Biochemist: The target is a bacterial DUF4160 domain-containing protein, and the binder is a nanobody.

Target sequence: MPIISMFYGILIRMFFYDTDKHNVPHIHAEFQGDVGVYSIPDGELLAGKLPPKKQKMVVAWIAIHEDELLADWNLAANGKKPFTIRGLDQ

Starting nanobody: QVQLQESGGGLVQPGGSLRLSCAASGFTLGDYFMSWVRQAPGEGREWVSSISAKGDRKYYADSVKGRFTIARDNVKNTLYLLMDSLKSDDTAVYYCARGHPEFGSDSWGQGTQVTVSS

Computed backbone of the complex, before any changes:
């Protein structure tokens, strides 16, 4: 699962060989061993958790990059590697 | 304590309809992404449908799209699955779950049996 962004100790990953194109569009956010799975573009927690402050950062980042994330999801749903996206600290 | 209780399953003929209910207690259902999953005999669990916390977005597996409708009543703290045009392939135990099952749902009900048989 490639890293598509990182910021403030958070790693963002997107699975790019997905056989279920009807699945909820999503990203995985990791921080210090915690993993949260968030929907795109709405930024809703689907599973896991992050510390509340880190979750706010992930949700804000998703909102900023909605179009880029949906484009990356389209690539990933078709088995293509998603592009990297600028982190909050860049 | 988080609890989920499914009901509304039964025996129905092909082409028939059922409404499944999932009563939630120990949490406010409207604050969570919620899902329905099913498990046929001898098979793994299959994701069926999900509804966003706001109720604005509804998601369906291709196998049920156009036939099933997910809905939520926040006053009754209850999730629903309205199933129309049922087929024998829909025979399974149906579970509601908090979150998305693919990523490790943290709460499940006991399930309700749906049997579609001529």
């Amino acid at each position: 699962m490639p890293i598509i962004s990182m910021f403030y100790g958070i790693l963002i990953r997107m699975f790019f060989y997905d056989t279920d194109k009807h699945n909820v569009p999503h990203i995985h956010a990791e921080f210090q061993g915690d993993v949260g799975v968030y929907s795109i573009p709405d930024g809703e927690l689907l599973a896991g958790k992050l510390p509340p402050k880190k979750q706010k950062m992930v949700v804000a980042w998703i909102a900023i990059h909605e179009d880029e994330l949906l484009a990356d999801w389209n690539l990933a749903a078709n088995g293509k590697k998603p592009f990297t996206i600028r982190g909050l600290d860049q | 304590q988080v609890q989920l209780q499914e009901s509304g399953g039964g025996l129905v003929q092909p082409g028939g309809s059922l409404r499944l209910s999932c009563a939630a207690s120990g949490f406010t259902l409207g604050d969570y992404f919620m899902s329905w999953v099913r498990q046929a005999p001898g098979e793994g669990r299959e994701w069926v449908s999900s509804i966003s916390a706001k109720g604005d977005r509804k998601y369906y597996a291709d196998s049920v799209k156009g036939r099933f409708t997910i809905a939520r009543d926040n006053v009754k703290n209850t999730l629903y699955l309205l199933m129309d045009s049922l087929k024998s392939d829909d025979t399974a135990v149906y579970y509601c779950a908090r979150g998305h099952p693919e990523f490790g749902s943290d709460s499940w009900g006991q399930g309700t049996q749906v049997t579609v048989s001529s």

Where is the site?

Structural biologist: Mostly on target loops, at His22 to Pro25, Pro41, Asp42 and Glu44 to Ala47, with Lys21 in a helix and His26, His28 and Val37 in strands. Numbering runs sequentially along each chain, without an antibody scheme. Every structure and every effect on binding here comes from computation rather than experiment.

Biochemist: Call the best design so far the reference, and make each mutant from it. If I change the binder's arginine 57 to tyrosine, what happens to binding?

Structural biologist: Arg57, in CDR2, rests against target Pro41 and Asp42 and forms a salt bridge with the latter. Predicted binding falls sharply. The mutant has no reliable placement on the target, perhaps because tyrosine cannot supply the positive charge.

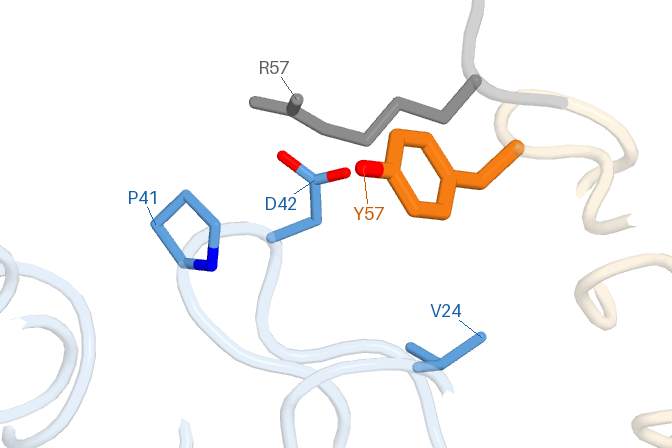
Arginine 57 to tyrosine, with the old side chain in gray, the new one in orange, and target Val24, Pro41 and Asp42 in blue. Throughout, dashed lines are the polar contacts of just the one model drawn; only those that persist from model to model count as bonds in the text.

Biochemist: Might the phenylalanine 103 to asparagine mutant bind more poorly?

Structural biologist: Phe103, in CDR3, lies against target His26, His28, Val37, Leu46 and Ala47. Yes, much poorer binding is expected. No convincing complex emerges; a small amide probably cannot cover this patch of rings and nonpolar side chains.

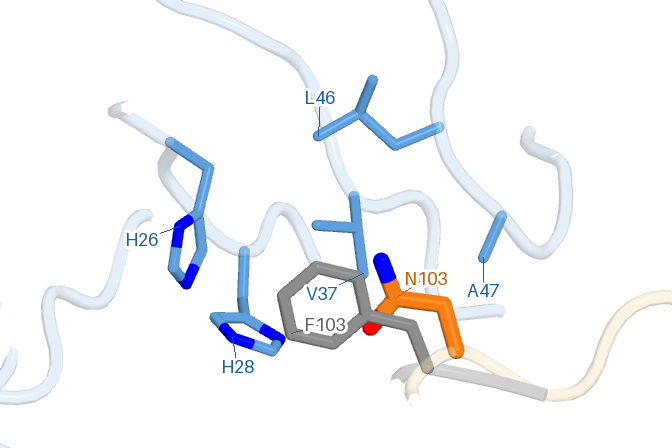
Phenylalanine 103 to asparagine, laid onto the earlier design's pose, with target His26, His28, Val37, Leu46 and Ala47.

Biochemist: Would aspartate 31 to asparagine, together with serine 52 to asparagine, likely compromise the binder's hold?

Structural biologist: Asp31 in CDR1 has no lasting target contact, and Ser52 in CDR2 grazes target Glu44. The hold is predicted to tighten, so this becomes the reference. Asn52 hydrogen-bonds to target Asp42, while Asn31 has no steady partner. The new bond may explain the gain, but neither edit is tested alone.

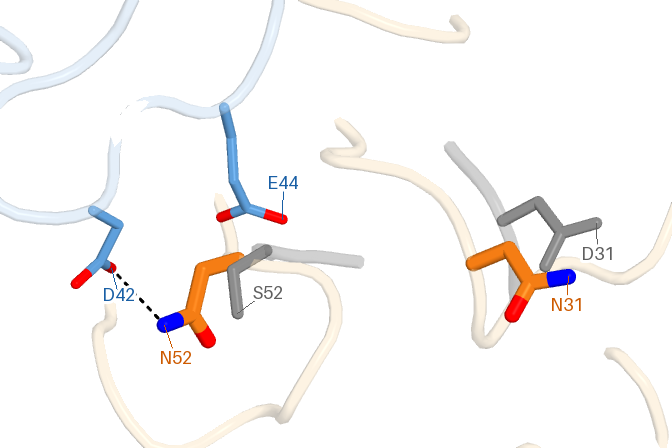
Serine 52 to asparagine and aspartate 31 to asparagine, with target Asp42 and Glu44.

Biochemist: Suppose I change phenylalanine 33 to asparagine. What happens?

Structural biologist: Phe33, in CDR1, sits against target Val24 and Leu46. Computed binding decreases greatly. The bound arrangement becomes uncertain, plausibly because a polar amide is a poor partner for these hydrophobic side chains.

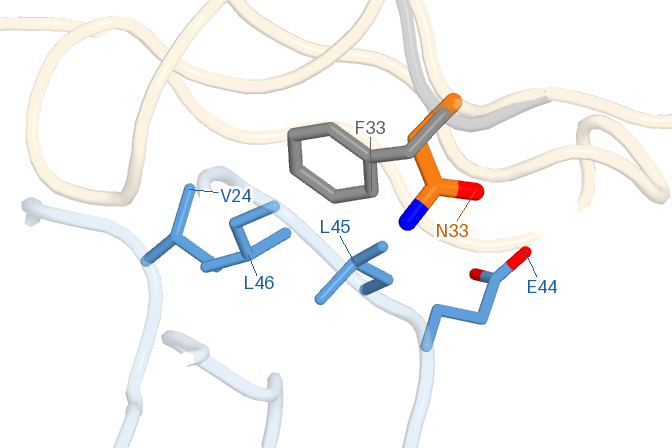
Phenylalanine 33 to asparagine, laid onto the earlier design's pose, with target Val24, Glu44, Leu45 and Leu46.

Biochemist: Should I expect poorer binding from phenylalanine 103 to isoleucine?

Structural biologist: In the current reference, the ring contacts target His26, His28, Val37 and Leu46. Yes, poorer binding is expected. Ile103 keeps target His26 and Val37 but trades His28 and Leu46 for His22 and Ala47. Hydrophobicity alone seems insufficient; the ring's size and flat shape probably matter.

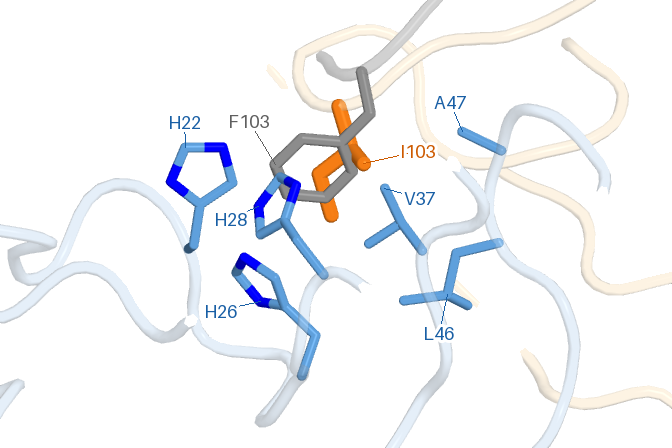
Phenylalanine 103 to isoleucine, with target His22, His26, His28, Val37, Leu46 and Ala47.

Biochemist: Would glycine 104 to tyrosine loosen the hold?

Structural biologist: Gly104, in CDR3, just brushes target Ala47. Yes, the modelled hold weakens severely. No dependable binding mode appears. The ring may lack room, or the loop may need glycine's flexibility.

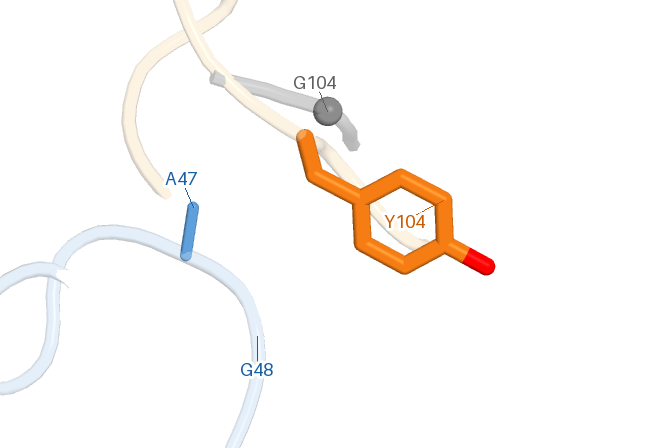
Glycine 104 to tyrosine, with target Ala47 and Gly48.

Biochemist: What happens to binding with tyrosine 59 to asparagine?

Structural biologist: Tyr59, in CDR2, leans on target Val24. Predicted binding drops steeply. The mutant cannot be placed with confidence, and I suspect the shorter, polar side chain leaves that valine uncovered.

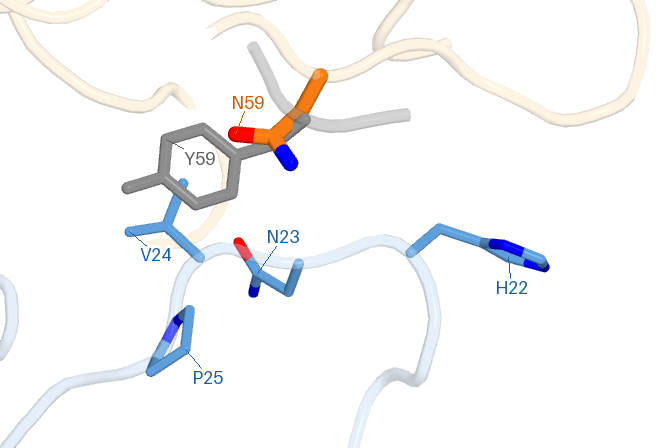
Tyrosine 59 to asparagine, with target His22, Asn23, Val24 and Pro25.

Biochemist: Might the arginine 57 to glycine mutant bind less well?

Structural biologist: Arg57 still lies against target Pro41 and pairs with Asp42. Yes, far weaker binding is expected. There is no trustworthy complex to inspect, but removing the side chain presumably costs both the packing and the salt bridge.

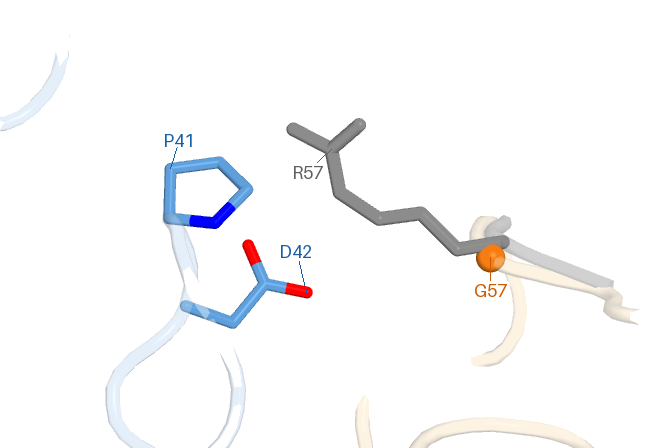
Arginine 57 to glycine, laid onto the earlier design's pose, with target Pro41 and Asp42.

Biochemist: Would arginine 57 to leucine compromise the hold?

Structural biologist: The same contacts with target Pro41 and Asp42 are at stake. Yes, the predicted loss is large, and the placement is again unresolved. Leucine offers nonpolar bulk but, like tyrosine and glycine, no charge, which suggests that arginine's long reach to the aspartate matters.

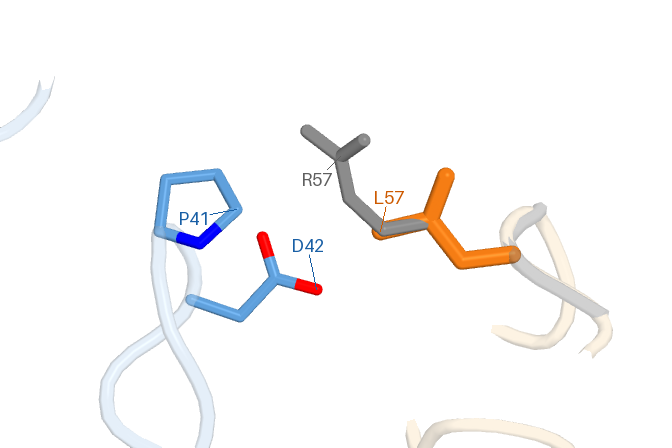
Arginine 57 to leucine, laid onto the earlier design's pose, with target Pro41 and Asp42.

Biochemist: Say I change phenylalanine 103 to arginine. How does binding respond?

Structural biologist: That replaces the ring against target His26, His28, Val37 and Leu46. Computed binding decreases sharply, with no settled binding mode. Burying a charge against this partly hydrophobic patch is probably costly.

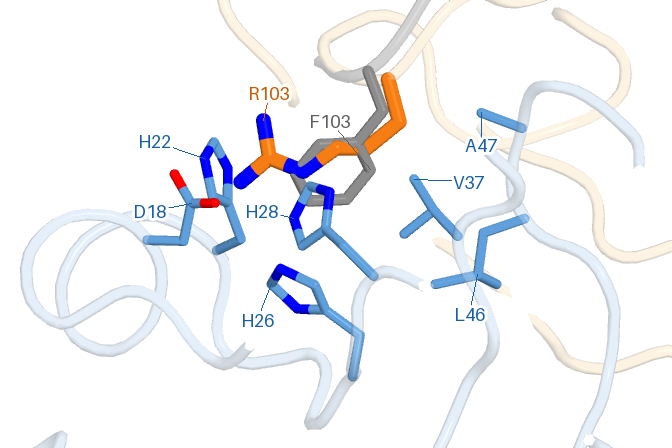
Phenylalanine 103 to arginine, with target Asp18, His22, His26, His28, Val37, Leu46 and Ala47.

Biochemist: Might histidine 100 to serine, combined with glycine 104 to valine, give poorer binding?

Structural biologist: His100, in CDR3, hydrogen-bonds to target Asn23, touches Val24 and makes a backbone-to-backbone hydrogen bond with Leu46; binder Gly104 skims target Ala47. Yes, poorer binding is expected. Ser100 keeps the backbone bond and rests against target Leu46 but loses the other contacts. Binder Val104 has no steady partner, and framework Trp47 gains contact with target Val24. Either edit could be responsible.

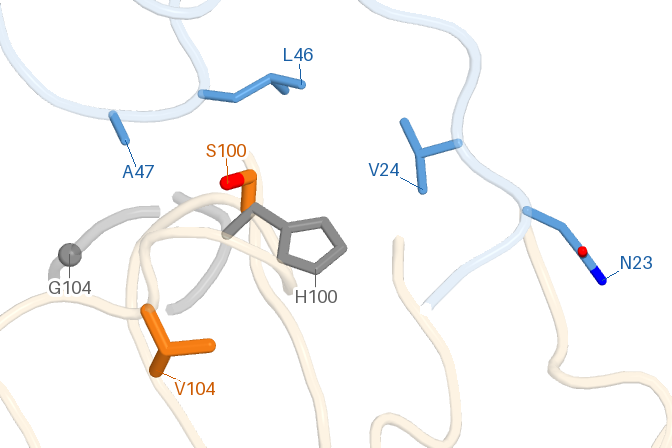
Histidine 100 to serine and glycine 104 to valine, with target Asn23, Val24, Leu46 and Ala47.

Biochemist: Is glycine 99 to asparagine likely to weaken the hold?

Structural biologist: Gly99, in CDR3, makes only glancing contact with target Leu46. Yes, the modelled hold is much weaker. No reliable complex forms; an added side chain might crowd the interface or reshape the loop.

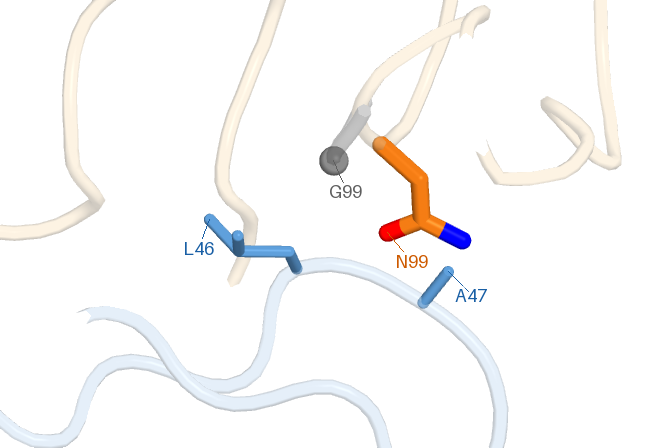
Glycine 99 to asparagine, with target Leu46 and Ala47.

Biochemist: What does alanine 53 to arginine do to binding?

Structural biologist: Ala53, in CDR2, has a backbone hydrogen bond to target Glu44. Predicted binding increases, making this the reference. Arg53 keeps that bond, lies along the glutamate and forms a salt bridge with it. A close approach of like charges, binder Asp56 and target Asp42, also disappears. A positive side chain probably suits this acidic loop.

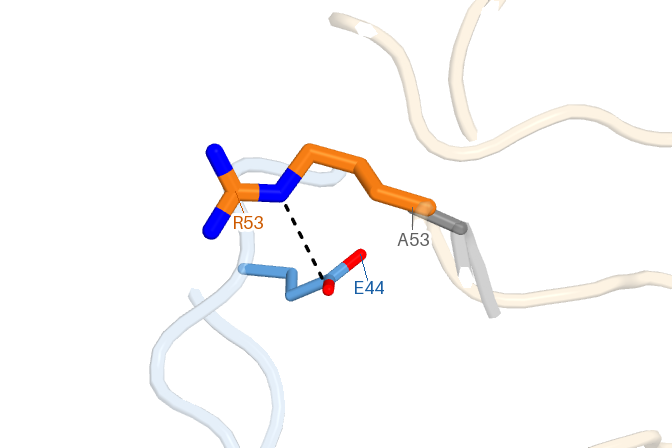
Alanine 53 to arginine, with target Glu44.

Biochemist: Would you expect the glutamate 102 to leucine mutant to bind more poorly?

Structural biologist: Glu102, in CDR3, only grazes target His22. Yes, much poorer binding is predicted. Leu102 makes no persistent target contact, and the contacts don't explain so large a loss.

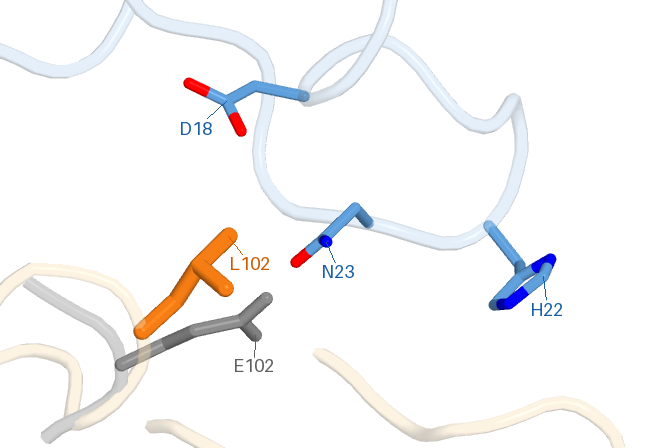
Glutamate 102 to leucine, with target Asp18, His22 and Asn23.

Biochemist: Would threonine 28 to alanine compromise the hold?

Structural biologist: Binder Thr28, in CDR1, has no steady contact with the target. The predicted hold stays about the same, and the reference keeps threonine. Alanine finds no partner either, so the position probably contributes little to the interface.

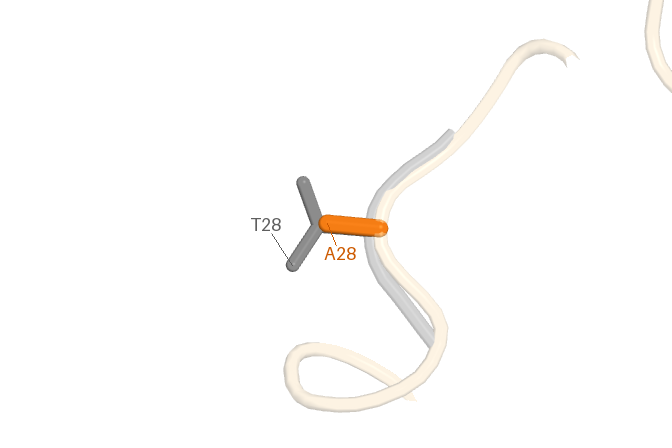
Threonine 28 to alanine, with no target residue near enough to draw.

Biochemist: I'm considering phenylalanine 33 to leucine along with arginine 53 to glutamate. What happens?

Structural biologist: Phe33 covers target Val24 and Leu46, while Arg53 engages target Glu44 through packing, a backbone hydrogen bond and a salt bridge. Computed binding falls greatly, leaving no credible placement. Glutamate may repel the acidic loop, and leucine may cover less surface than the ring, but their effects can't be separated.

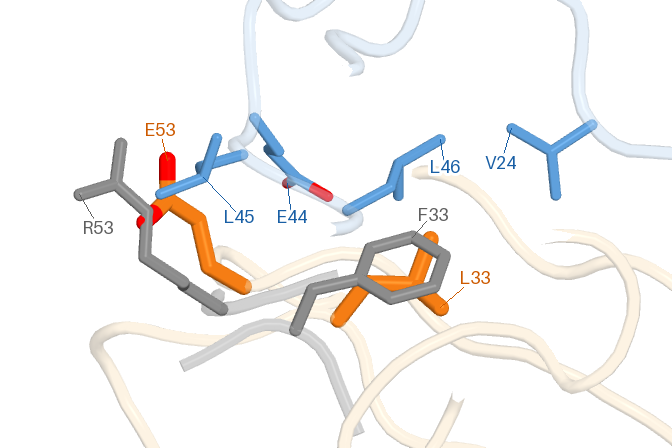
Phenylalanine 33 to leucine and arginine 53 to glutamate, with target Val24, Glu44, Leu45 and Leu46.

Biochemist: Might the phenylalanine 33 to tyrosine mutant bind more weakly?

Structural biologist: Again, the original ring spans target Val24 and Leu46. Yes, far weaker binding is expected. Tyr33 retains only the leucine contact, and binder Arg53 loses its backbone hydrogen bond to target Glu44. The added hydroxyl may not fit, shifting the neighbouring contacts.

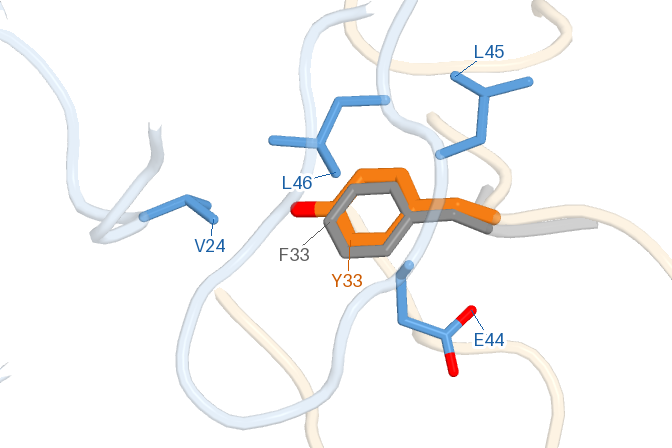
Phenylalanine 33 to tyrosine, with target Val24, Glu44, Leu45 and Leu46.

Biochemist: Would phenylalanine 103 to serine loosen the binder's grip?

Structural biologist: Phe103 still meets target His26, His28, Val37 and Leu46. Yes, the predicted grip is much looser. Ser103 reaches only target Val37, and is probably too small and polar to replace the ring.

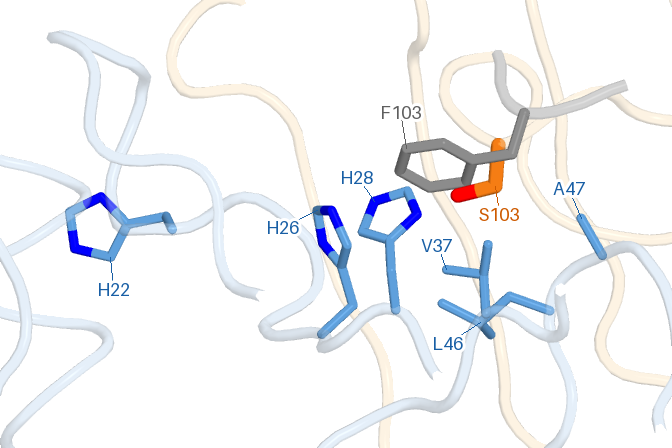
Phenylalanine 103 to serine, with target His22, His26, His28, Val37, Leu46 and Ala47.

Biochemist: If I change histidine 100 to valine, what happens to binding?

Structural biologist: In this reference, His100 touches target Val24 and shares a backbone hydrogen bond with Leu46. Predicted binding increases, and the edit is kept. Val100 preserves the bond and nestles against target Leu46 instead of Val24. Binder Tyr59 gains contact with target Pro25, and framework Asp62 hydrogen-bonds to target Asn23, although binder Asp56 again nears target Asp42. Serine also reaches that leucine, but valine plausibly makes a better hydrophobic partner.

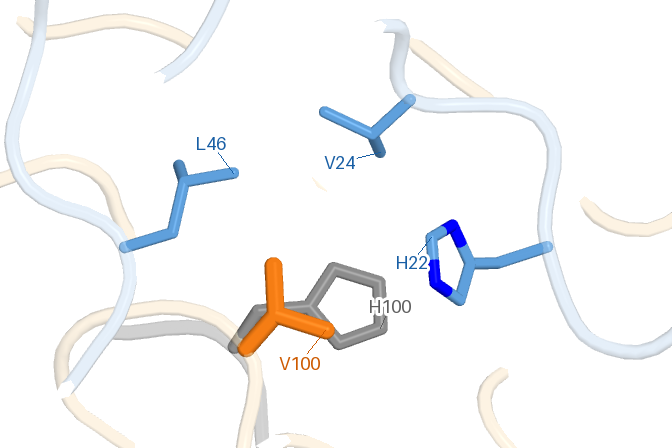
Histidine 100 to valine, with target His22, Val24 and Leu46.

Biochemist: Which design is best overall?

Structural biologist: The one combining aspartate 31 to asparagine, serine 52 to asparagine, alanine 53 to arginine and histidine 100 to valine. It is predicted to bind far better than the start, with moderate confidence in the modelled interface.

Final sequence: QVQLQESGGGLVQPGGSLRLSCAASGFTLGNYFMSWVRQAPGEGREWVSSINRKGDRKYYADSVKGRFTIARDNVKNTLYLLMDSLKSDDTAVYYCARGVPEFGSDSWGQGTQVTVSS

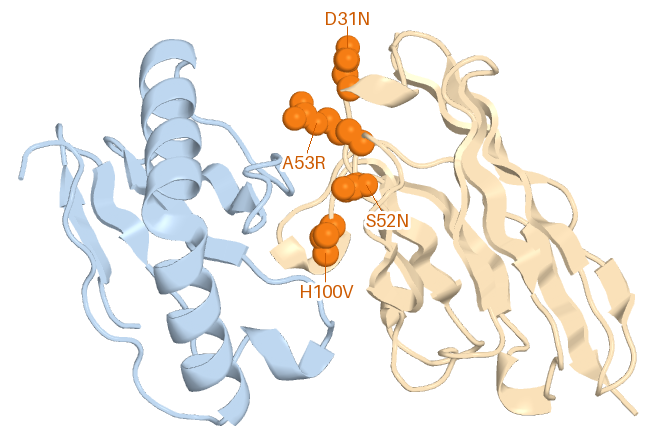
The whole final complex, with the target in pale blue, the binder in pale orange and side chains that differ from the start as orange spheres.

Biochemist: So what does this target want from a binder?

Structural biologist: The predictions favor hydrophobic cover for target Val24 and Leu46, supplied by binder Phe33, Trp47, Tyr59 and Val100, with a backbone hydrogen bond from position 100 to that leucine. They also favor the ring of binder Phe103 against target His26, Val37 and Leu46. At the acidic loop they favor long, positive side chains, with binder Arg57 facing target Asp42 and binder Arg53 facing target Glu44, perhaps helped by the hydrogen bond from binder Asn52.

On the binder, they argue against uncharged replacements at 57, trading the rings at 33, 59 or 103 for small polar groups, isoleucine or arginine at 103, and even an added hydroxyl at 33. They also favor leaving Gly99, Glu102 and Gly104 alone, since a light touch on the target does not make a CDR3 residue safe to replace.